Engineer: The target is the toxin half of a bacterial toxin-antitoxin pair, a cytotoxic translational repressor from Verrucomicrobiota. The binder is a nanobody. Here are the two starting sequences.
Target: MKSVRIEATLRKKIRGKPLAQRRAIGRRIAEIQEAIGKPHLHRGLGLRKLRDEYFEVRLGLQERLVFENTSDALVFEFIGNHDEVKRFLRGR
Starting design: QVQLVESGGGLVQAGGSLRLSCAASGRGSLLKIMGWFRQAPGKERESVAAIRSGDGRTHYADSVKGRFTISRDNSKNTVYLQMNSLKPEDTAVYYCAADFFDDDWDADWILYWGQGTQVTVSS

The predicted pose of the binder on its target:
């Protein structure tokens, strides 16, 4: 099971959210961590591969959580709506 | 949802021992860190001990190192705090705490708290 890292900018944004949202995000990250490396489970999680090793998962109606699947860690880097994720990826 | 239920508090003489338990119900298998904070009357809540479920790494407050031992039974989603060589200064309400984020152990950001259990150490 890969370790989880959360980029400092994303961590600050999550900590600014209401408790219920923070709990939902944390639960989602834990679920992703348990499923990654088990290809038969990826489709059932609602994971979507973006490009390179970037992936997104939905958080409710509008928000997406973006992570990079590296060799040694899942690096959670961004949260935002569809257009914001597109802009985030362009800068990479 | 996750609920945390503590047990094991009570009154004990200085030098004595107590063992606290905290069971996580519901989706407790997804918790990545569990542990204990304590709060004495008139003082701020402080970290006591924590254990990460993934690698079992532990962290202790300096004031309890060598006297307290935290452990976890992952099959029961239960954390234990063995408290030895208790001192009157250990008197406090002990709160179980748990989180999905295991890279920080900070009371302001803890997602789940138990109701607390009183530990009283008499001289």
């Amino acid at each position: 099971m890969k370790s989880v890292r959360i980029e400092a900018t994303l961590r600050k944004k999550i900590r600014g959210k209401p408790l219920a949202q923070r709990r939902a995000i944390g639960r989602r990250i834990a679920e992703i961590q348990e499923a990654i490396g088990k290809p038969h489970l990826h489709r059932g999680l609602g994971l979507r591969k973006l490009r390179d090793e970037y992936f997104e998962v939905r958080l409710g109606l509008q928000e997406r959580l973006v992570f990079e699947n590296t060799s040694d860690a899942l690096v959670f880097e961004f949260i935002g709506n569809h257009d914001e994720v597109k802009r985030f990826l362009r800068g990479r | 949802q996750v609920q945390l239920v503590e047990s094991g508090g009570g009154l004990v003489q200085a030098g004595g021992s107590l063992r606290l338990s905290c069971a996580a119900s519901g989706r407790g298998s997804l918790l990545k860190i569990m542990g204990w904070f304590r709060q004495a009357p008139g003082k701020e809540r402080e970290s006591v001990a924590a254990i990460r479920s993934g690698d079992g790494r532990t962290h202790y407050a300096d004031s309890v190192k060598g006297r307290f031992t935290i452990s976890r039974d992952n099959s029961k989603n239960t954390v234990y705090l063995q408290m030895n060589s208790l001192k009157p200064e250990d008197t406090a309400v002990y709160y179980c705490a748990a989180d999905f984020f295991d890279d920080d152990w900070d009371a302001d950001w803890i997602l789940y708290w138990g109701q607390g259990t009183q530990v009283t150490v008499s001289s």
How does the starting design sit on the toxin?

Analyst: Nowhere that can be trusted. The modelled complex doesn't settle on one arrangement, so no starting contact can be named. Keep in mind that every structure and every verdict here is computed; nothing has been measured in a laboratory.

Engineer: Take L111P first. Position 111 is late in CDR3, the binder's longest loop, and the edit trades a flexible greasy side chain for a rigid ring. Would it be a gain or a loss for binding to the toxin?

Analyst: A loss, by the prediction, so the starting design stays the best design so far. Neither version has a reliable pose, so contacts can't explain it. Proline stiffens the backbone, which may suit this loop poorly.

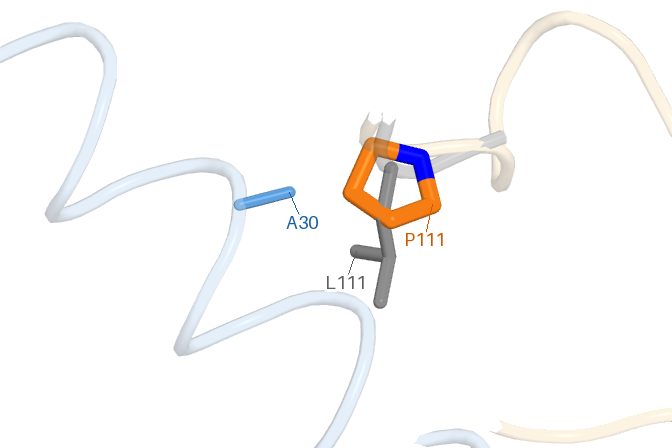
L111P in close-up, with the old side chain gray, the new one orange and the target's A30 blue; the old binder is laid onto the new pose. Here and below, any dashes link polar atoms that lie close in one sampled model; the discussion ignores those that don't recur across predictions.

Engineer: Next is L30W, in CDR1. It keeps the side chain greasy but makes it much larger and aromatic. Is it deleterious to binding of the toxin?

Analyst: Yes, it is predicted to be deleterious, and it is dropped. The pose is unreliable before and after, so there is no trustworthy contact to blame. Tryptophan's bulk is a possible reason, no more than that.

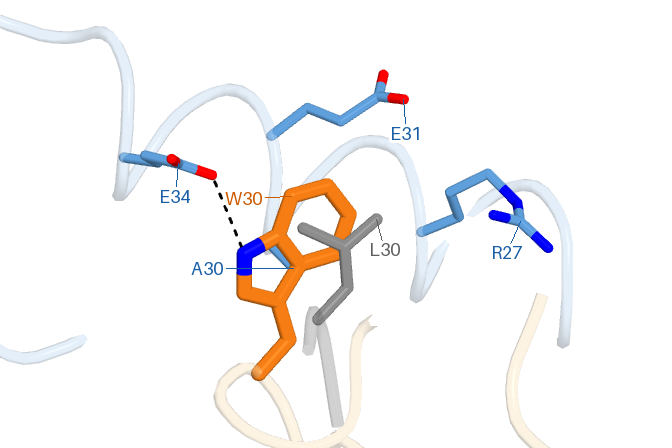
L30W in close-up, with the target's R27, A30, E31 and E34.

Engineer: Now a pair in CDR3, F100P+D104Q. One removes an aromatic ring, the other a negative charge. True or false: with both, the binder no longer binds the toxin as well as the best design so far.

Analyst: True, it is expected to bind less well, and the starting design is kept. Again there is no dependable pose on either side. Losing the ring at 100 could hurt, but the edits arrive together and the result can't be assigned to either.

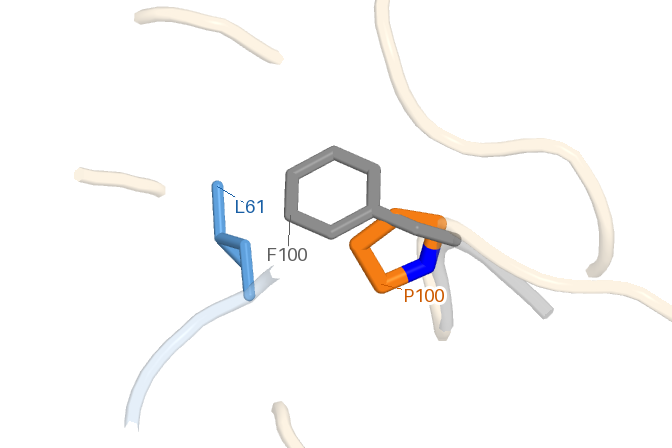
F100P in close-up, with the target's L61; the old binder is laid onto the new pose.

Engineer: F101D+L111W is another CDR3 pair. The first puts a charge where a ring was; the second enlarges a greasy side chain. Could you give me your verdict: a help, a hindrance, or neither?

Analyst: A hindrance, on the computed ranking, so neither edit is carried forward. No settled pose shows what either residue does. Swapping a greasy ring for a charged group is a drastic change and may contribute, but L111W could equally be at fault.

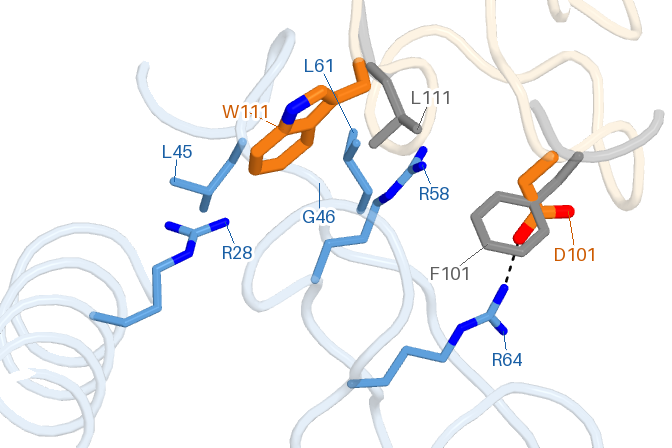
F101D and L111W in close-up, with the target's R28, L45, G46, R58, L61 and R64; the old binder is laid onto the new pose.

Engineer: S29D+Y112T touches two loops. S29D adds a negative charge in CDR1, and Y112T replaces a large ring at the end of CDR3 with a small polar group. Explain what the pair does to binding.

Analyst: It impairs binding, according to the prediction, and the starting design remains the one to beat. The contacts are unresolved both before and after. The lost ring at 112 is one candidate cause and the new charge at 29 another; this design can't separate them.

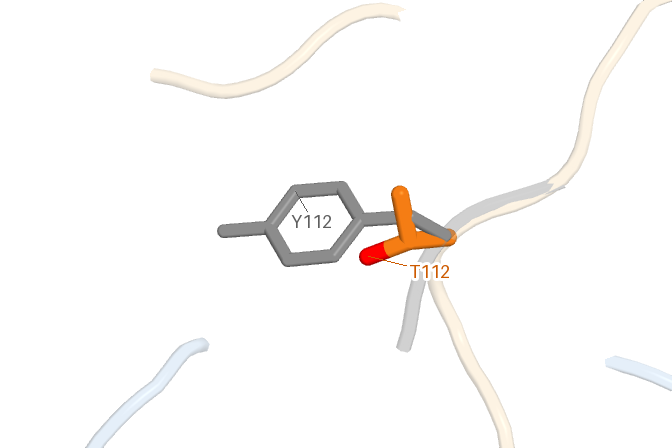
Y112T in close-up, with no target residue near enough to be drawn; the old binder is laid onto the new pose.

Engineer: Then try Y112T alone, with S29 left as it was. Would that be a gain or a loss for binding to the toxin?

Analyst: Still a loss in the prediction, and it is set aside. So Y112T is unfavorable without any help from S29D, whose own effect stays unknown. There is no dependable contact to point to, but threonine is far smaller than tyrosine and has no ring, so lost contact surface is a fair guess.

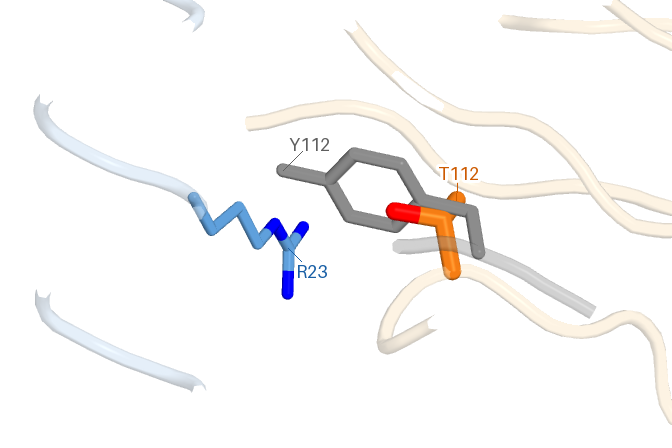
Y112T on its own in close-up, with the target's R23.

Engineer: K32T is back in CDR1. It swaps a long, positively charged side chain for a short, neutral one. Is it deleterious to binding of the toxin?

Analyst: Yes, deleterious as predicted, and K32 stays. With no firm pose, a partner for the lysine can't be named. The edit removes both charge and reach, and either may matter.

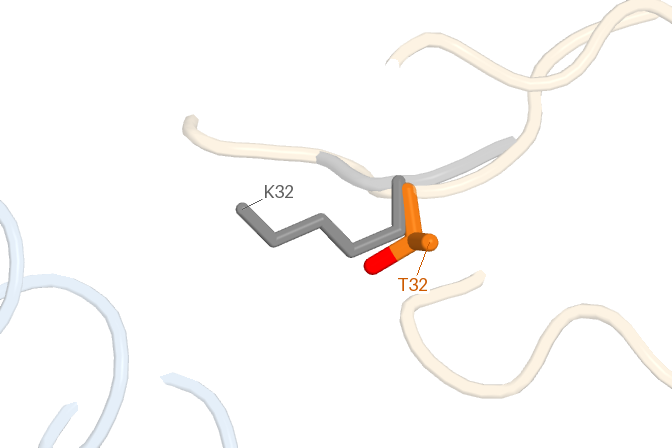
K32T in close-up, with no target residue near enough to be drawn; the old binder is laid onto the new pose.

Engineer: Position 111 again, this time L111Q: similar in length, but polar instead of greasy. True or false: the binder no longer binds the toxin as well as the best design so far.

Analyst: True, the model expects weaker binding, and L111 is retained. The pose remains unsettled, so this is only an inference: a polar glutamine gives up the greasy character that leucine may be using.

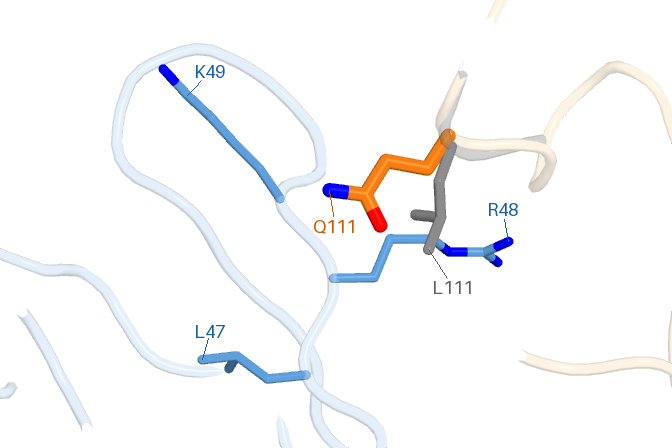
L111Q in close-up, with the target's L47, R48 and K49; the old binder is laid onto the new pose.

Engineer: D102E+D104L, both in CDR3. D102E keeps the negative charge on a longer side chain, while D104L replaces a charge with a greasy group. What is your verdict: a help, a hindrance, or neither?

Analyst: A help, in the prediction, and both edits go into the best design so far. The modelled binder now has a pose that can be read. In it, the binder's L104 rests against the target's R11, while E102 has no lasting contact. Leucine can lie along the carbon chain of an arginine, which may be useful here, though the two edits were not tested apart.

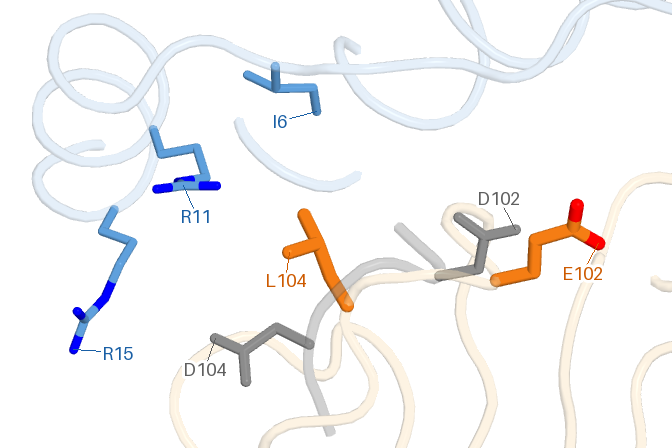
D102E and D104L in close-up, with the target's I6, R11 and R15.

Engineer: On that design, try F100Y. The CDR3 ring stays and gains a hydroxyl group. Explain what it does to binding.

Analyst: It is predicted to enhance binding, and Y100 is carried forward. Phenylalanine already lies against the target's G26, R27 and A30, and tyrosine keeps all three. Elsewhere, the binder's own R27 gains a salt bridge to the target's E31. The ring's contacts are unchanged, so the benefit may come from the added hydroxyl or from that new charge pair.

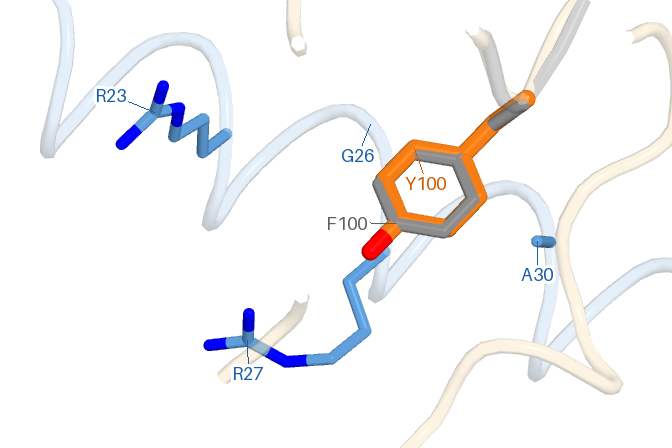
F100Y in close-up, with the target's R23, G26, R27 and A30.

Engineer: The neighboring position gets the same chemistry: F101Y. Would it be a gain or a loss for binding to the toxin?

Analyst: A gain, as computed, so Y101 joins the best design so far. The contacts don't explain why. The phenylalanine sits against the target's V4, I6, G26 and I29, whereas the tyrosine keeps only V4 and I6. The binder's K32 also lets go of the target's M1. Both rings cover the V4 and I6 patch, and the rest of the improvement is unexplained.

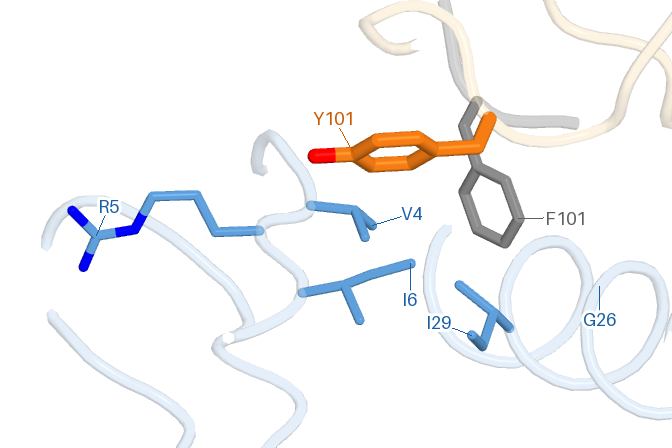
F101Y in close-up, with the target's V4, R5, I6, G26 and I29.

Engineer: With a readable pose, return to 111 and try L111Y, a larger, aromatic side chain with a hydroxyl. Is it deleterious to binding of the toxin?

Analyst: Yes, strongly so in the prediction, and the edit is rejected. Before it, the binder's L111 nestles against the target's R22 and R23, and its backbone hydrogen-bonds to R23. Afterward the whole pose becomes unreliable. Tyrosine is probably too bulky for the space that leucine fills.

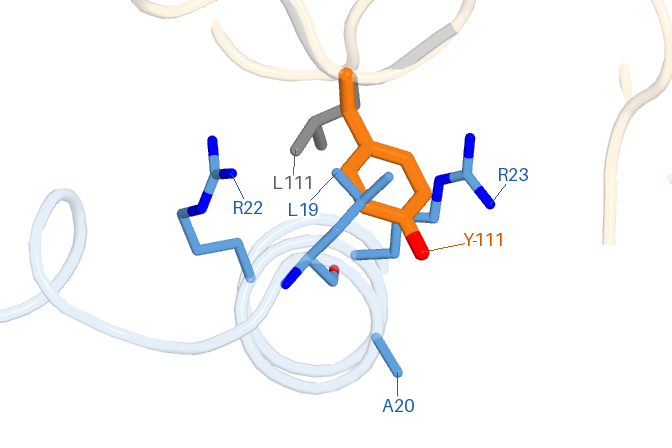
L111Y in close-up, with the target's L19, A20, R22 and R23; the variant is laid onto the earlier design's pose.

Engineer: Y100Q keeps a polar group at 100 but removes the ring. True or false: the binder no longer binds the toxin as well as the best design so far.

Analyst: True, and the predicted drop is large, so Y100 stays. The tyrosine had been lying over the target's G26, R27 and A30; with glutamine, no trustworthy pose survives. Glutamine is polar but has no flat ring to cover that surface, which suggests that the ring matters more than polarity.

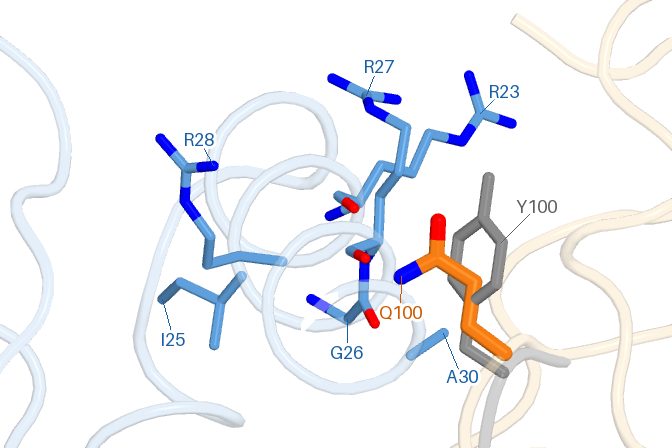
Y100Q in close-up, with the target's R23, I25, G26, R27, R28 and A30; the variant is laid onto the earlier design's pose.

Engineer: Three CDR3 edits at once: Y100I+Y101F+D106Y. That is a greasy side chain without a ring at 100, a return to phenylalanine at 101, and a ring in place of a charge at 106. A help, a hindrance, or neither?

Analyst: A serious hindrance, the model predicts, and none of the three is kept. Beforehand, Y100 covers G26, R27 and A30 of the target, Y101 covers V4 and I6, and the binder's D106 forms a salt bridge with the target's R15. After the edits, no contact can be trusted. Losing the ring at 100 and the charge at 106 are both plausible causes, but the blame can't be divided.

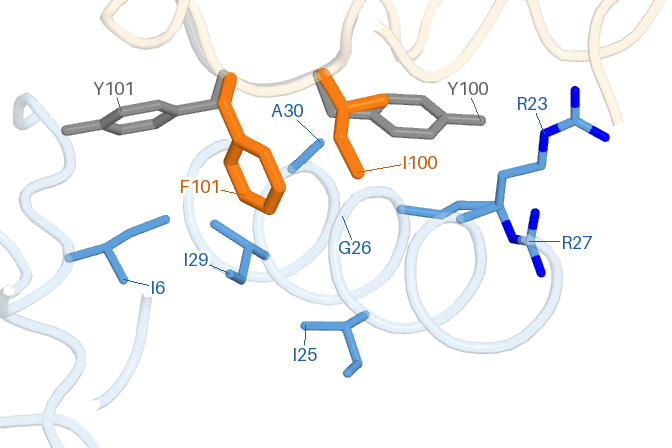
Y100I and Y101F in close-up, with the target's I6, R23, I25, G26, R27, I29 and A30; the variant is laid onto the earlier design's pose.

Engineer: I33G, at the end of CDR1, strips a greasy side chain down to nothing. Explain what it does to binding.

Analyst: It impairs binding, by the prediction, and I33 is kept. Residue 33 has no lasting contact with the toxin in either version, so any effect is indirect. The binder's Y101 does shift, losing the target's V4 and picking up G26 and I29. Glycine is small and flexible, so it may support the neighboring loops less well.

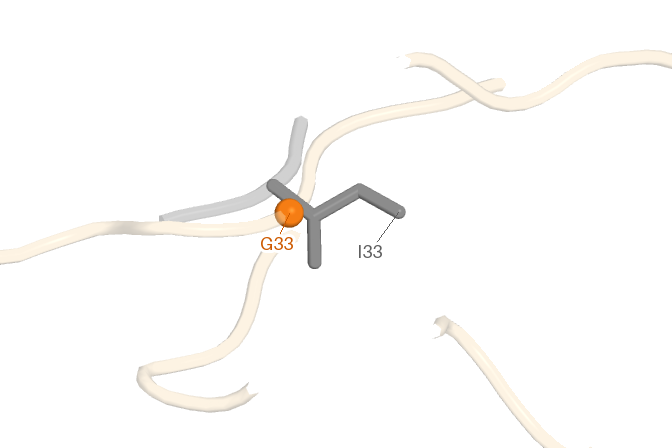
I33G in close-up, with no target residue near enough to be drawn.

Engineer: Y101F+D103N: the first removes a hydroxyl from the ring, the second a negative charge from the next stretch of CDR3. Would the pair be a gain or a loss for binding to the toxin?

Analyst: Neither one; the prediction is about level, and the best design so far is left unchanged. Phenylalanine holds the target's V4 and I6 just as tyrosine does. Residue 103 only grazes V4, whether it is aspartate or asparagine. A charge with so little contact may simply have little to lose.

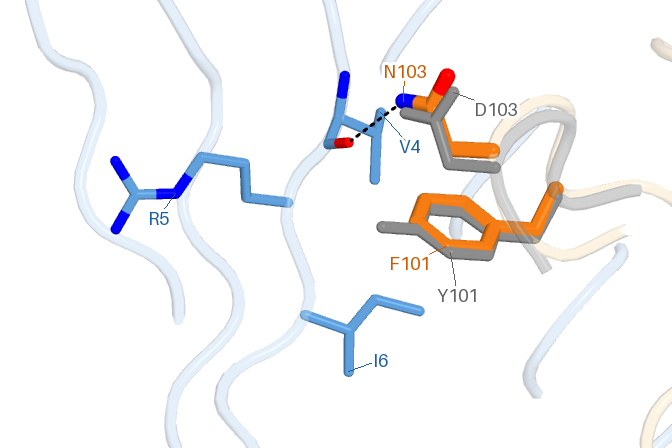
Y101F and D103N in close-up, with the target's V4, R5 and I6.

Engineer: Back to CDR1 with L30K, a greasy side chain exchanged for a long, positively charged one. The toxin has acidic residues, so is it deleterious to binding?

Analyst: Yes, and the predicted loss is large, so L30 remains. The leucine lies against the target's A30, E31 and E34; the lysine holds no lasting contact with any of them. Opposite charges nearby are evidently not enough in this model, and the likely cost is the leucine's greasy contact.

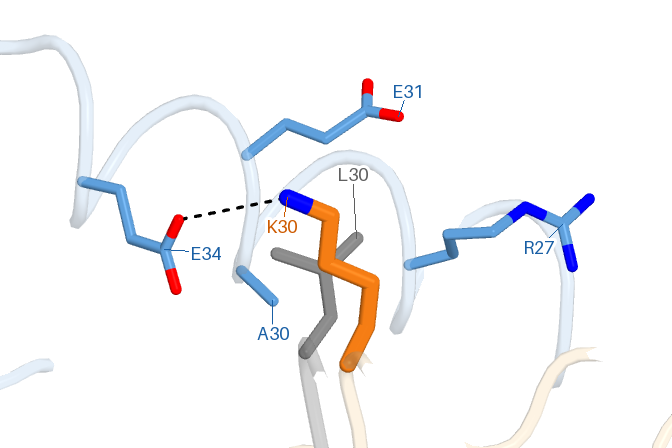
L30K in close-up, with the target's R27, A30, E31 and E34.

Engineer: Another CDR3 trio, Y101F+L104I+D106E. All three are modest: a hydroxyl lost, a greasy side chain reshaped, an acid lengthened. True or false: the binder no longer binds the toxin as well as the best design so far.

Analyst: False; it is predicted to bind better, and all three edits are carried forward. F101 still covers the target's V4 and I6. I104 touches R11 and R15 only lightly, where L104 had leaned firmly on R11. E106 keeps the salt bridge to R15. The binder's unedited D108 now adds its own salt bridge to R15, and its backbone hydrogen-bonds to R22. That extra charge pairing may account for the gain, but which edit brings it about is not known.

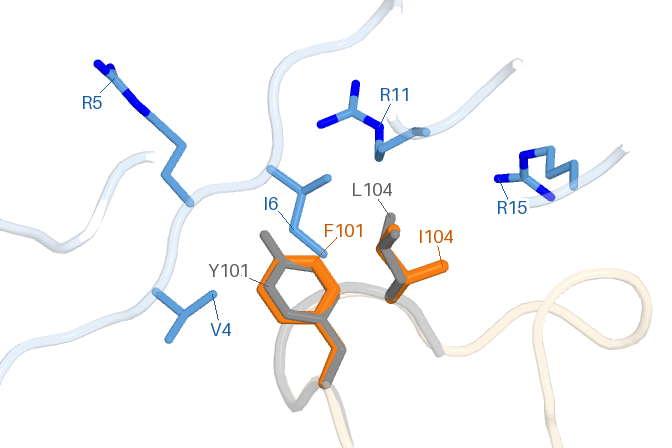
Y101F and L104I in close-up, with the target's V4, R5, I6, R11 and R15.

Engineer: Which design finishes as the best overall, and how does it differ from the start?

Analyst: This last one. It carries F100Y, D102E, D104I and D106E, with F101 back to its original identity, and it is predicted to be far better than the starting design, with a confident interface.
Final design: QVQLVESGGGLVQAGGSLRLSCAASGRGSLLKIMGWFRQAPGKERESVAAIRSGDGRTHYADSVKGRFTISRDNSKNTVYLQMNSLKPEDTAVYYCAADYFEDIWEADWILYWGQGTQVTVSS

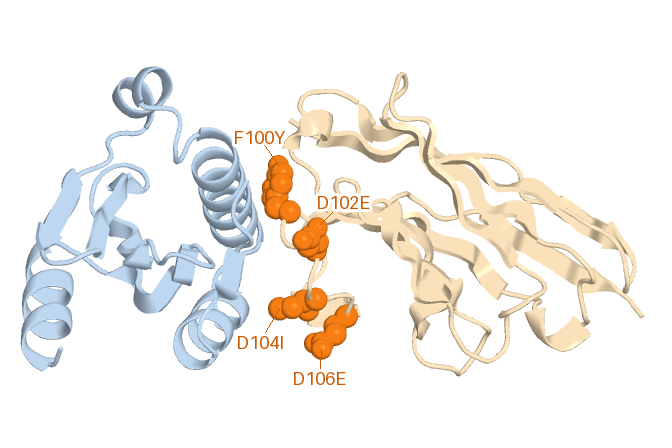
The whole final complex, with the target pale blue, the binder pale orange, and the side chains that differ from the start as orange spheres.

Engineer: So what does this toxin want from a binder?

Analyst: The predictions favor a CDR3 that lays greasy and aromatic side chains over the toxin's helices and the V4 and I6 strand, with acids facing its arginines.

At 100, keep an aromatic ring over G26, R27 and A30. Tyrosine is preferred to phenylalanine, and glutamine alone is very costly; proline and isoleucine also fail, though only alongside other edits. At 101, either phenylalanine or tyrosine covers V4 and I6, with no clear winner. At 111, keep leucine against R22 and R23: proline, glutamine and tyrosine each lose on their own. Keep tyrosine at 112, which sits against R23 in the final design.

For charge, keep an acid at 106, where both aspartate and glutamate pair with R15, and keep D108, which was never varied. W109 was never varied either, but it covers I6, R11, I14 and R15, so it deserves caution. At 104, leucine and isoleucine both appear in improved designs, though never tested alone.

In CDR1, leucine at 30 beats both tryptophan and lysine. Keep K32, which pairs with the toxin's E34 in the final design, and I33, which seems to help without touching the toxin. Above all, avoid trading a buried greasy contact for a polar or charged group merely because an opposite charge is nearby.